# Nanobody mutations at the interface with anti-sigma F factor

The target was the anti-sigma F factor from Protochlamydia.

Target sequence: MHKKTFSASLASLHGMLEFIQAYGQKKSIDTFVLNKIILAAEEALVNIIHYGYPEKNGTIEITCEEPGRKPGIRILIKDQGIPFNPVEKAPSGKDYNPEELKVGGYGIYIFVGIMDRVEYRRRDEGNILSLIKYL

Starting nanobody binder, numbered sequentially along the chain: QVQLVESGGGLVQAGGSLRLSCAASGFDSDVWRMEWYRQAPGKEREGVALIGHSGHGTRYADSVKGRFTISRDNAKNTVYLQMNSLKPEDTAVYYCNVILLSDDEPPEGYWGQGTQVTVSA

All structures and binding outcomes described here were computed, not measured.

## CDR2 and the other binder loops

The first candidate, G52N+L101S, underperformed the starting design in silico. Binder G52 had grazed target L39 and E42, and binder L101 had packed against target L10. The candidate could not be placed reliably, so crowding by asparagine and lost nonpolar contact both remained possible causes.

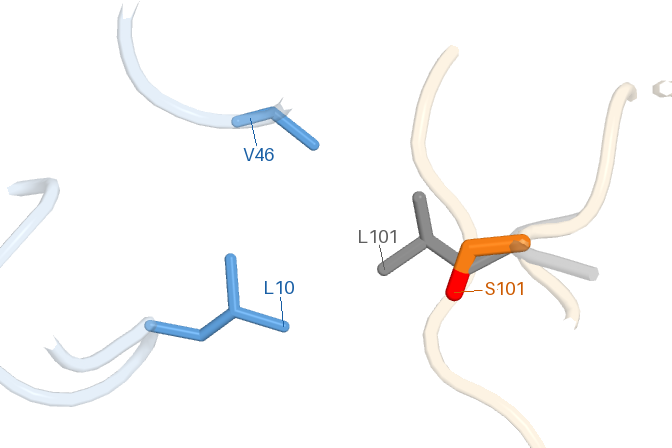
L101S overlaid on the parent's pose near target L10 and V46, with the old side chain gray, the new one orange and target residues blue. These views use one predicted model apiece and draw its polar contacts as dashes; the text goes by what most predictions agree on, which may be fewer bonds.

A49V+S54D was predicted to be deleterious and had no well-defined binding mode. Framework A49 had only brushed target L101, while the backbone of binder S54 had hydrogen-bonded to target E42. Aspartate may have repelled that glutamate, although the larger valine could also have been responsible.

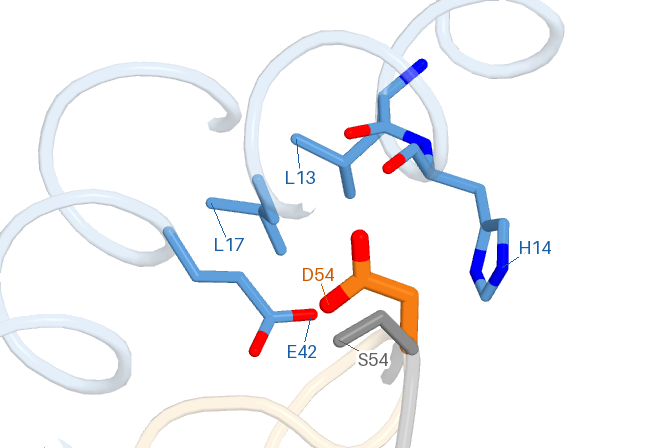
S54D overlaid on the parent's pose, with target L13, H14, L17 and E42.

With V31S+L50V, computed binding went up. In CDR2, V50 kept the packing on target L39 but gave up target L101, and in CDR1, S31 made a faint new contact with target L10. The binder shifted: its W32 left target E43 and V46, its S54 reached target L17, and its D103 engaged target L10. The benefit could not be assigned to either mutation alone. This candidate became the parent, the design on which further mutations were made.

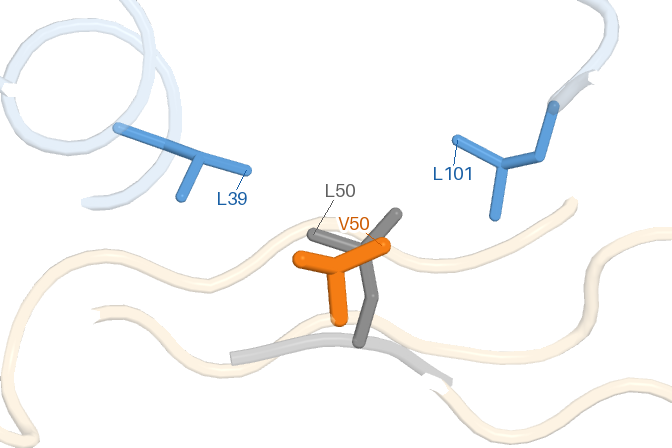
L50V with target L39 and L101.

H53D+L101V was predicted to destabilize the complex severely, and no dependable pose emerged. Binder H53 had rested on target L13, H14 and E42, and binder L101 on target L10. An acid beside E42 and a shorter CDR3 side chain were both plausible liabilities.

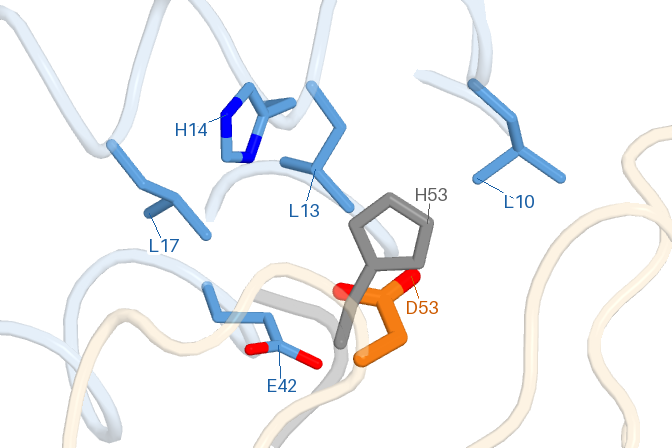
H53D overlaid on the parent's pose, with target L13, H14 and E42 among the residues drawn.

## CDR3 and the surface around target H50

L101K+D104E was predicted to be neutral and was not retained. Binder residue 101 exchanged target L10 for a salt bridge to target E43, a hydrogen bond to N47 and packing on V46 and H50, while binder residue 104 remained peripheral. These gains may have been offset by losses in the shifted pose, including the backbone hydrogen bond from binder S102 to target H50.

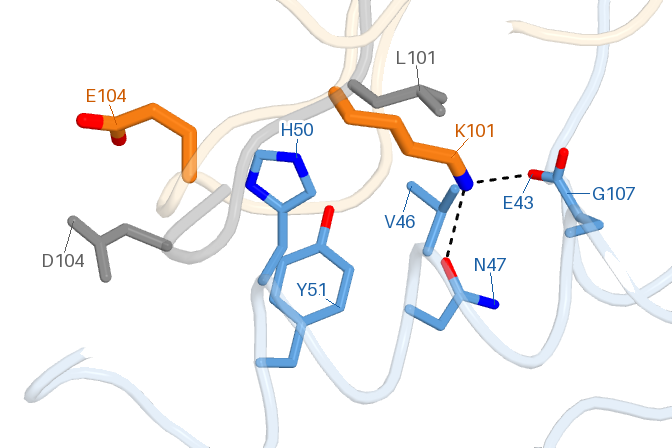
L101K+D104E with target E43, V46, N47, H50 and Y51, the old binder overlaid on the new pose.

S102Y outperformed the parent in silico and replaced it. Serine had met target H50 through a backbone hydrogen bond, whereas tyrosine packed against it, probably helped by its broad aromatic ring. As the binder resettled, its R33 gained packing on target I110 and its S54 hydrogen-bonded to target E42 through both backbone and side chain, although contacts with target L17 and Q21 were lost.

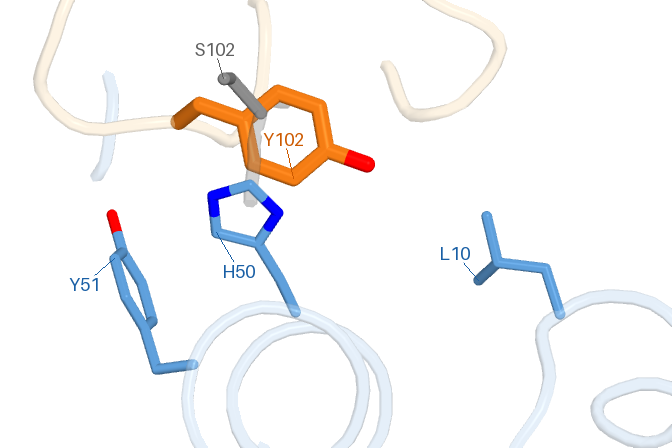
S102Y with target L10, H50 and Y51, the old binder overlaid on the new pose.

Computed binding went down sharply with N97H+L100V. Neither original residue had a steady target contact, and H97 merely skimmed target E100. The effect was probably indirect, perhaps through the shape of CDR3: the pose moved, and binder R33 and S54 lost their hold on target I110 and E42, respectively.

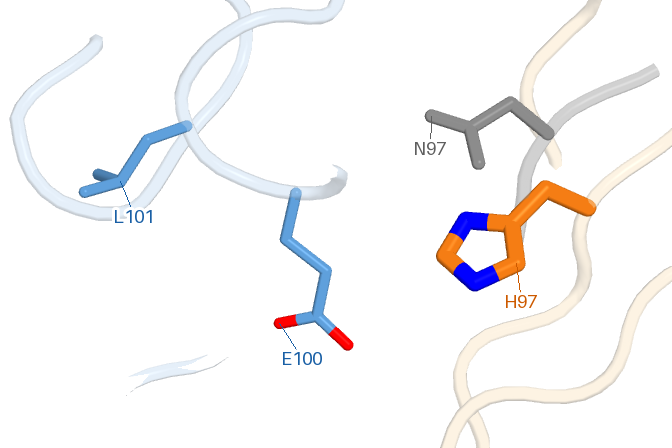
N97H with target E100 and L101.

G47P+D103E underperformed in silico. Binder D103 had packed and hydrogen-bonded with target Y51, whereas the longer glutamate engaged target S9, L10, I49, H50 and K56. Framework P47 scarcely reached target Y109. The broader contact came with the loss of the hydrogen bonds from CDR2 residues S54 and H56 to target E42 and H14, which may have outweighed it.

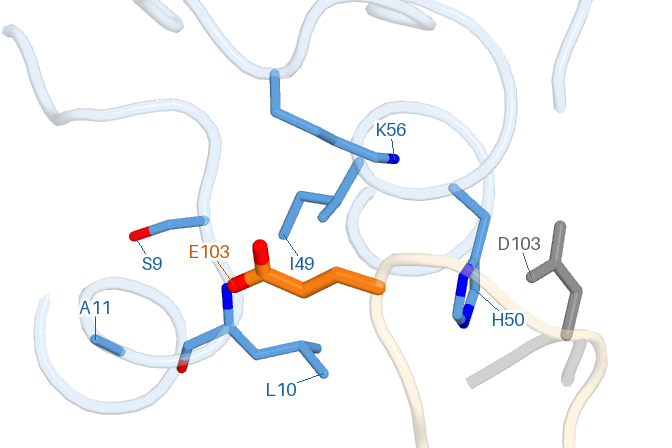
D103E with target S9, L10, I49, H50 and K56, the old binder overlaid on the new pose.

## Loop positions around target L10 and E42

S31R+N97D was predicted to be strongly deleterious. R31 packed on target L10, which serine had only grazed, and D97 gained a hydrogen bond to the backbone of target G104. However, binder Y102 came off target H50, binder R33 left target I110, and the S54 side chain lost target E42. The new contacts apparently came at the expense of more valuable ones.

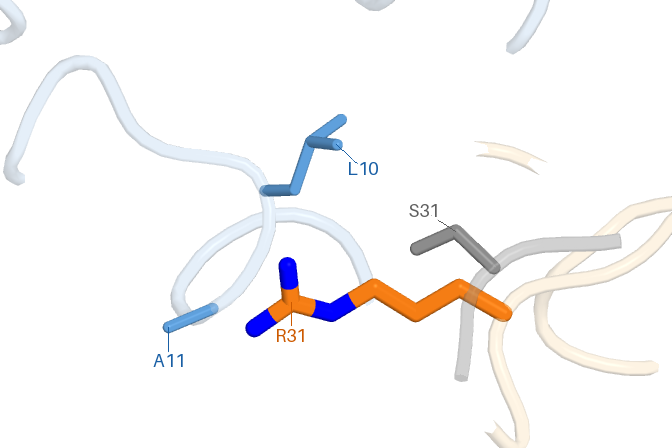
S31R with target L10 and A11, the old binder overlaid on the new pose.

G52R+L100I caused a large drop in computed binding and left the binder's position uncertain. Binder L100 had made no steady contact, but G52 had lain beside target L39 and E42. Both mutations tried at position 52 gave unresolved poses, suggesting little room for a side chain, though neither was tested alone.

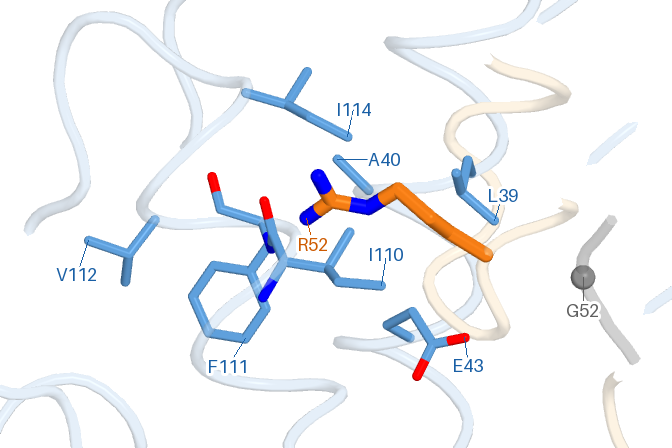
G52R overlaid on the parent's pose, with target L39, E43 and I110 among the residues drawn.

On its own, H53L was predicted to destabilize the complex. Leucine kept histidine's contacts with target E42 and added packing on target L13 and H14. Yet the pose shifted, breaking the hydrogen bonds from neighboring binder S54 to E42 and separating binder R33 from target I110. Histidine may have held CDR2 in a more suitable position.

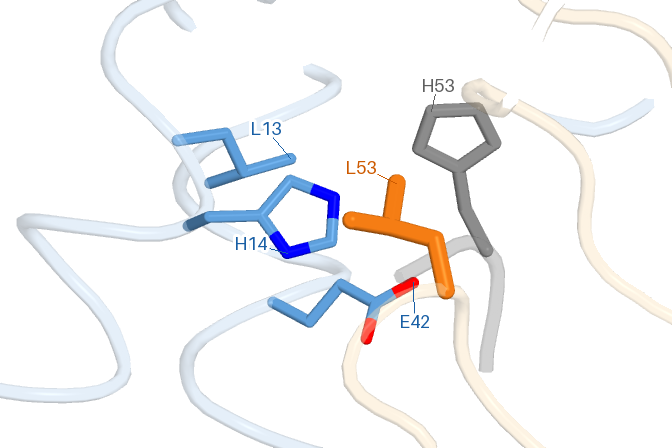
H53L with target L13, H14 and E42.

## Binder position 101

L101I underperformed by a wide margin in silico. In this parent, leucine packed on target E43 and V46, while isoleucine packed on target L10 and V46. Binder R33 lost target I110, and CDR2 lost hydrogen bonds to target E42 and H14. Because the two side chains are isomers, shape was the likely cause: isoleucine branches closer to the backbone.

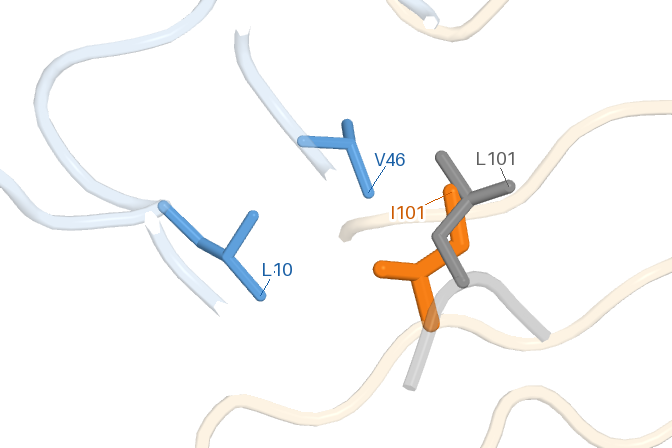
L101I with target L10 and V46, the old binder overlaid on the new pose.

For L100K+L101F, computed binding fell steeply. Binder residue 100 still made no stable contact, and phenylalanine traded target E43 for L10, as isoleucine had. The binder's R33 and S54 again disengaged from target I110 and E42. The rigid ring may have fitted less well than leucine or flexible lysine did, although an effect of L100K was not excluded.

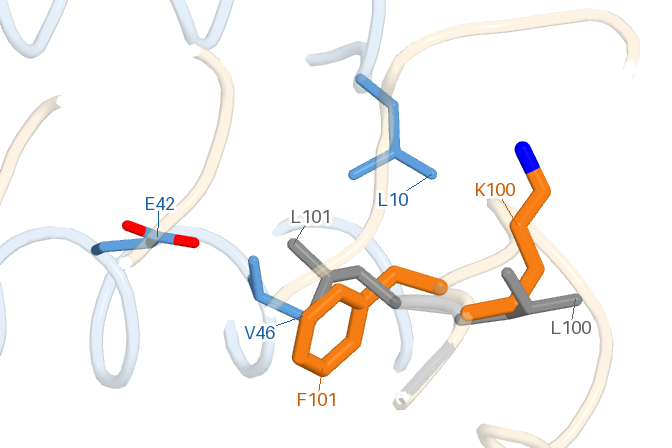
L100K+L101F with target L10, E42 and V46, the old binder overlaid on the new pose.

## CDR3, the framework and the surface around target Y106

S31V+D104Y was predicted to stabilize the complex and became the parent. The restored V31 packed on target L10 and V46, which serine had touched only lightly. Binder D104 had lacked a steady partner, but tyrosine packed on target Y106 and G107 and hydrogen-bonded to target N47 and the G107 backbone. Both mutations added contacts without moving the binder, so either or both could have contributed.

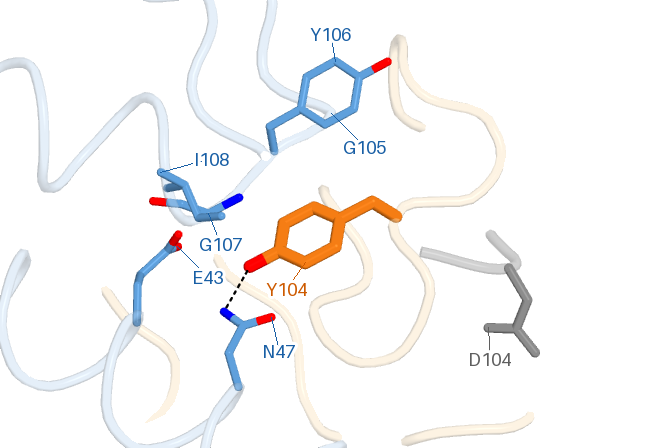
D104Y with target N47, Y106, G107 and nearby residues, the old binder overlaid on the new pose.

G47D left computed binding essentially unchanged, and the parent was kept. Framework G47 had no consistent target contact, and aspartate only brushed target G104 and Y106, consistent with a position at the rim of the interface.

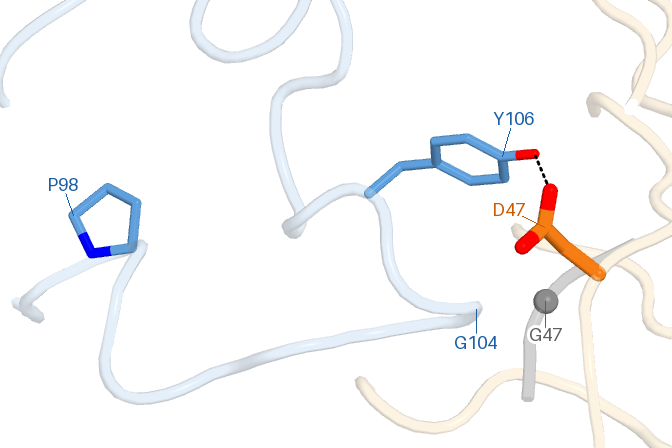
G47D with target P98, G104 and Y106.

The reversion Y102S was predicted to be deleterious. Tyrosine had packed on target V46 and H50 and made a backbone hydrogen bond to target Y51, whereas serine held no lasting contact. Binder Y104 also lost its packing on target G107, suggesting that Y102 helped to seat the loop.

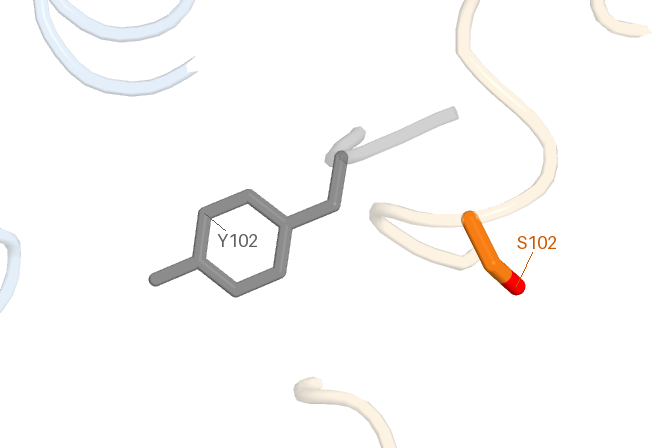
Y102S with the old binder overlaid on the new pose and no target residue close enough to be drawn.

Computed binding went down with Y104I. Isoleucine only skimmed target K89, giving up tyrosine's contacts with target N47, Y106 and G107. Since aspartate had also failed to engage this site, it appeared to suit a long aromatic side chain with a hydrogen-bonding tip.

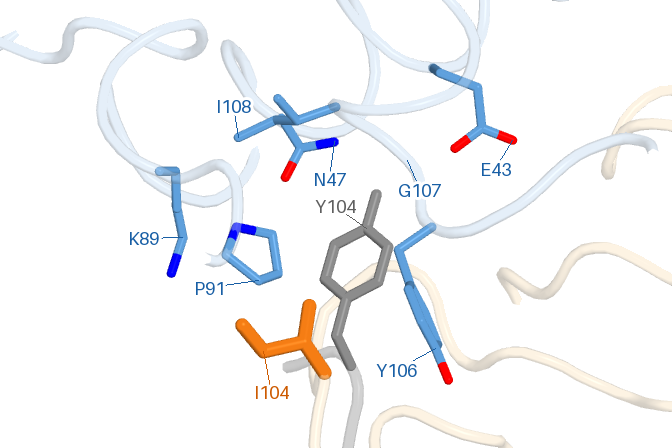
Y104I with target N47, K89, Y106, G107 and nearby residues.

## The complete interface

The best design carried L50V+S102Y+D104Y, with position 31 returned to valine. It far outperformed the starting design in silico, and its interface was modelled with confidence.

Final sequence: QVQLVESGGGLVQAGGSLRLSCAASGFDSDVWRMEWYRQAPGKEREGVAVIGHSGHGTRYADSVKGRFTISRDNAKNTVYLQMNSLKPEDTAVYYCNVILLYDYEPPEGYWGQGTQVTVSA

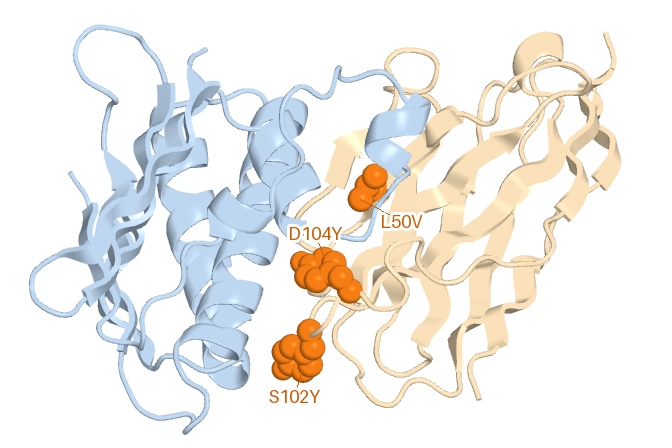
The final complex, with the target pale blue, the binder pale orange and side chains that differ from the start as orange spheres.

In CDR3, the predictions favored tyrosine at binder position 102, against target V46 and H50, and at 104, bridging target N47, Y106 and G107. In CDR2, they favored G52, H53, S54 and H56, with H53 and S54 hydrogen-bonding to target E42 and H56 to target H14. Valines at binder positions 31 and 50 suited the nonpolar target residues L10, V46 and L39, although neither was tested alone. Binder R33 formed a salt bridge with target E43 and packed on target I110. Binder Y37 on target K102, and Y60 and K65 on target F32, added framework contacts that were never varied.

The predictions favored keeping leucine at binder position 101, where isoleucine was costly and only lysine appeared to be tolerated. With less certainty, because the mutations came in pairs, they disfavored a side chain at binder position 52, acids at 53 or 54, and changes at 97 or 100. New contacts generally did not improve predicted binding when they cost the hydrogen bonds between binder S54 and target E42 or the packing of binder R33 on target I110.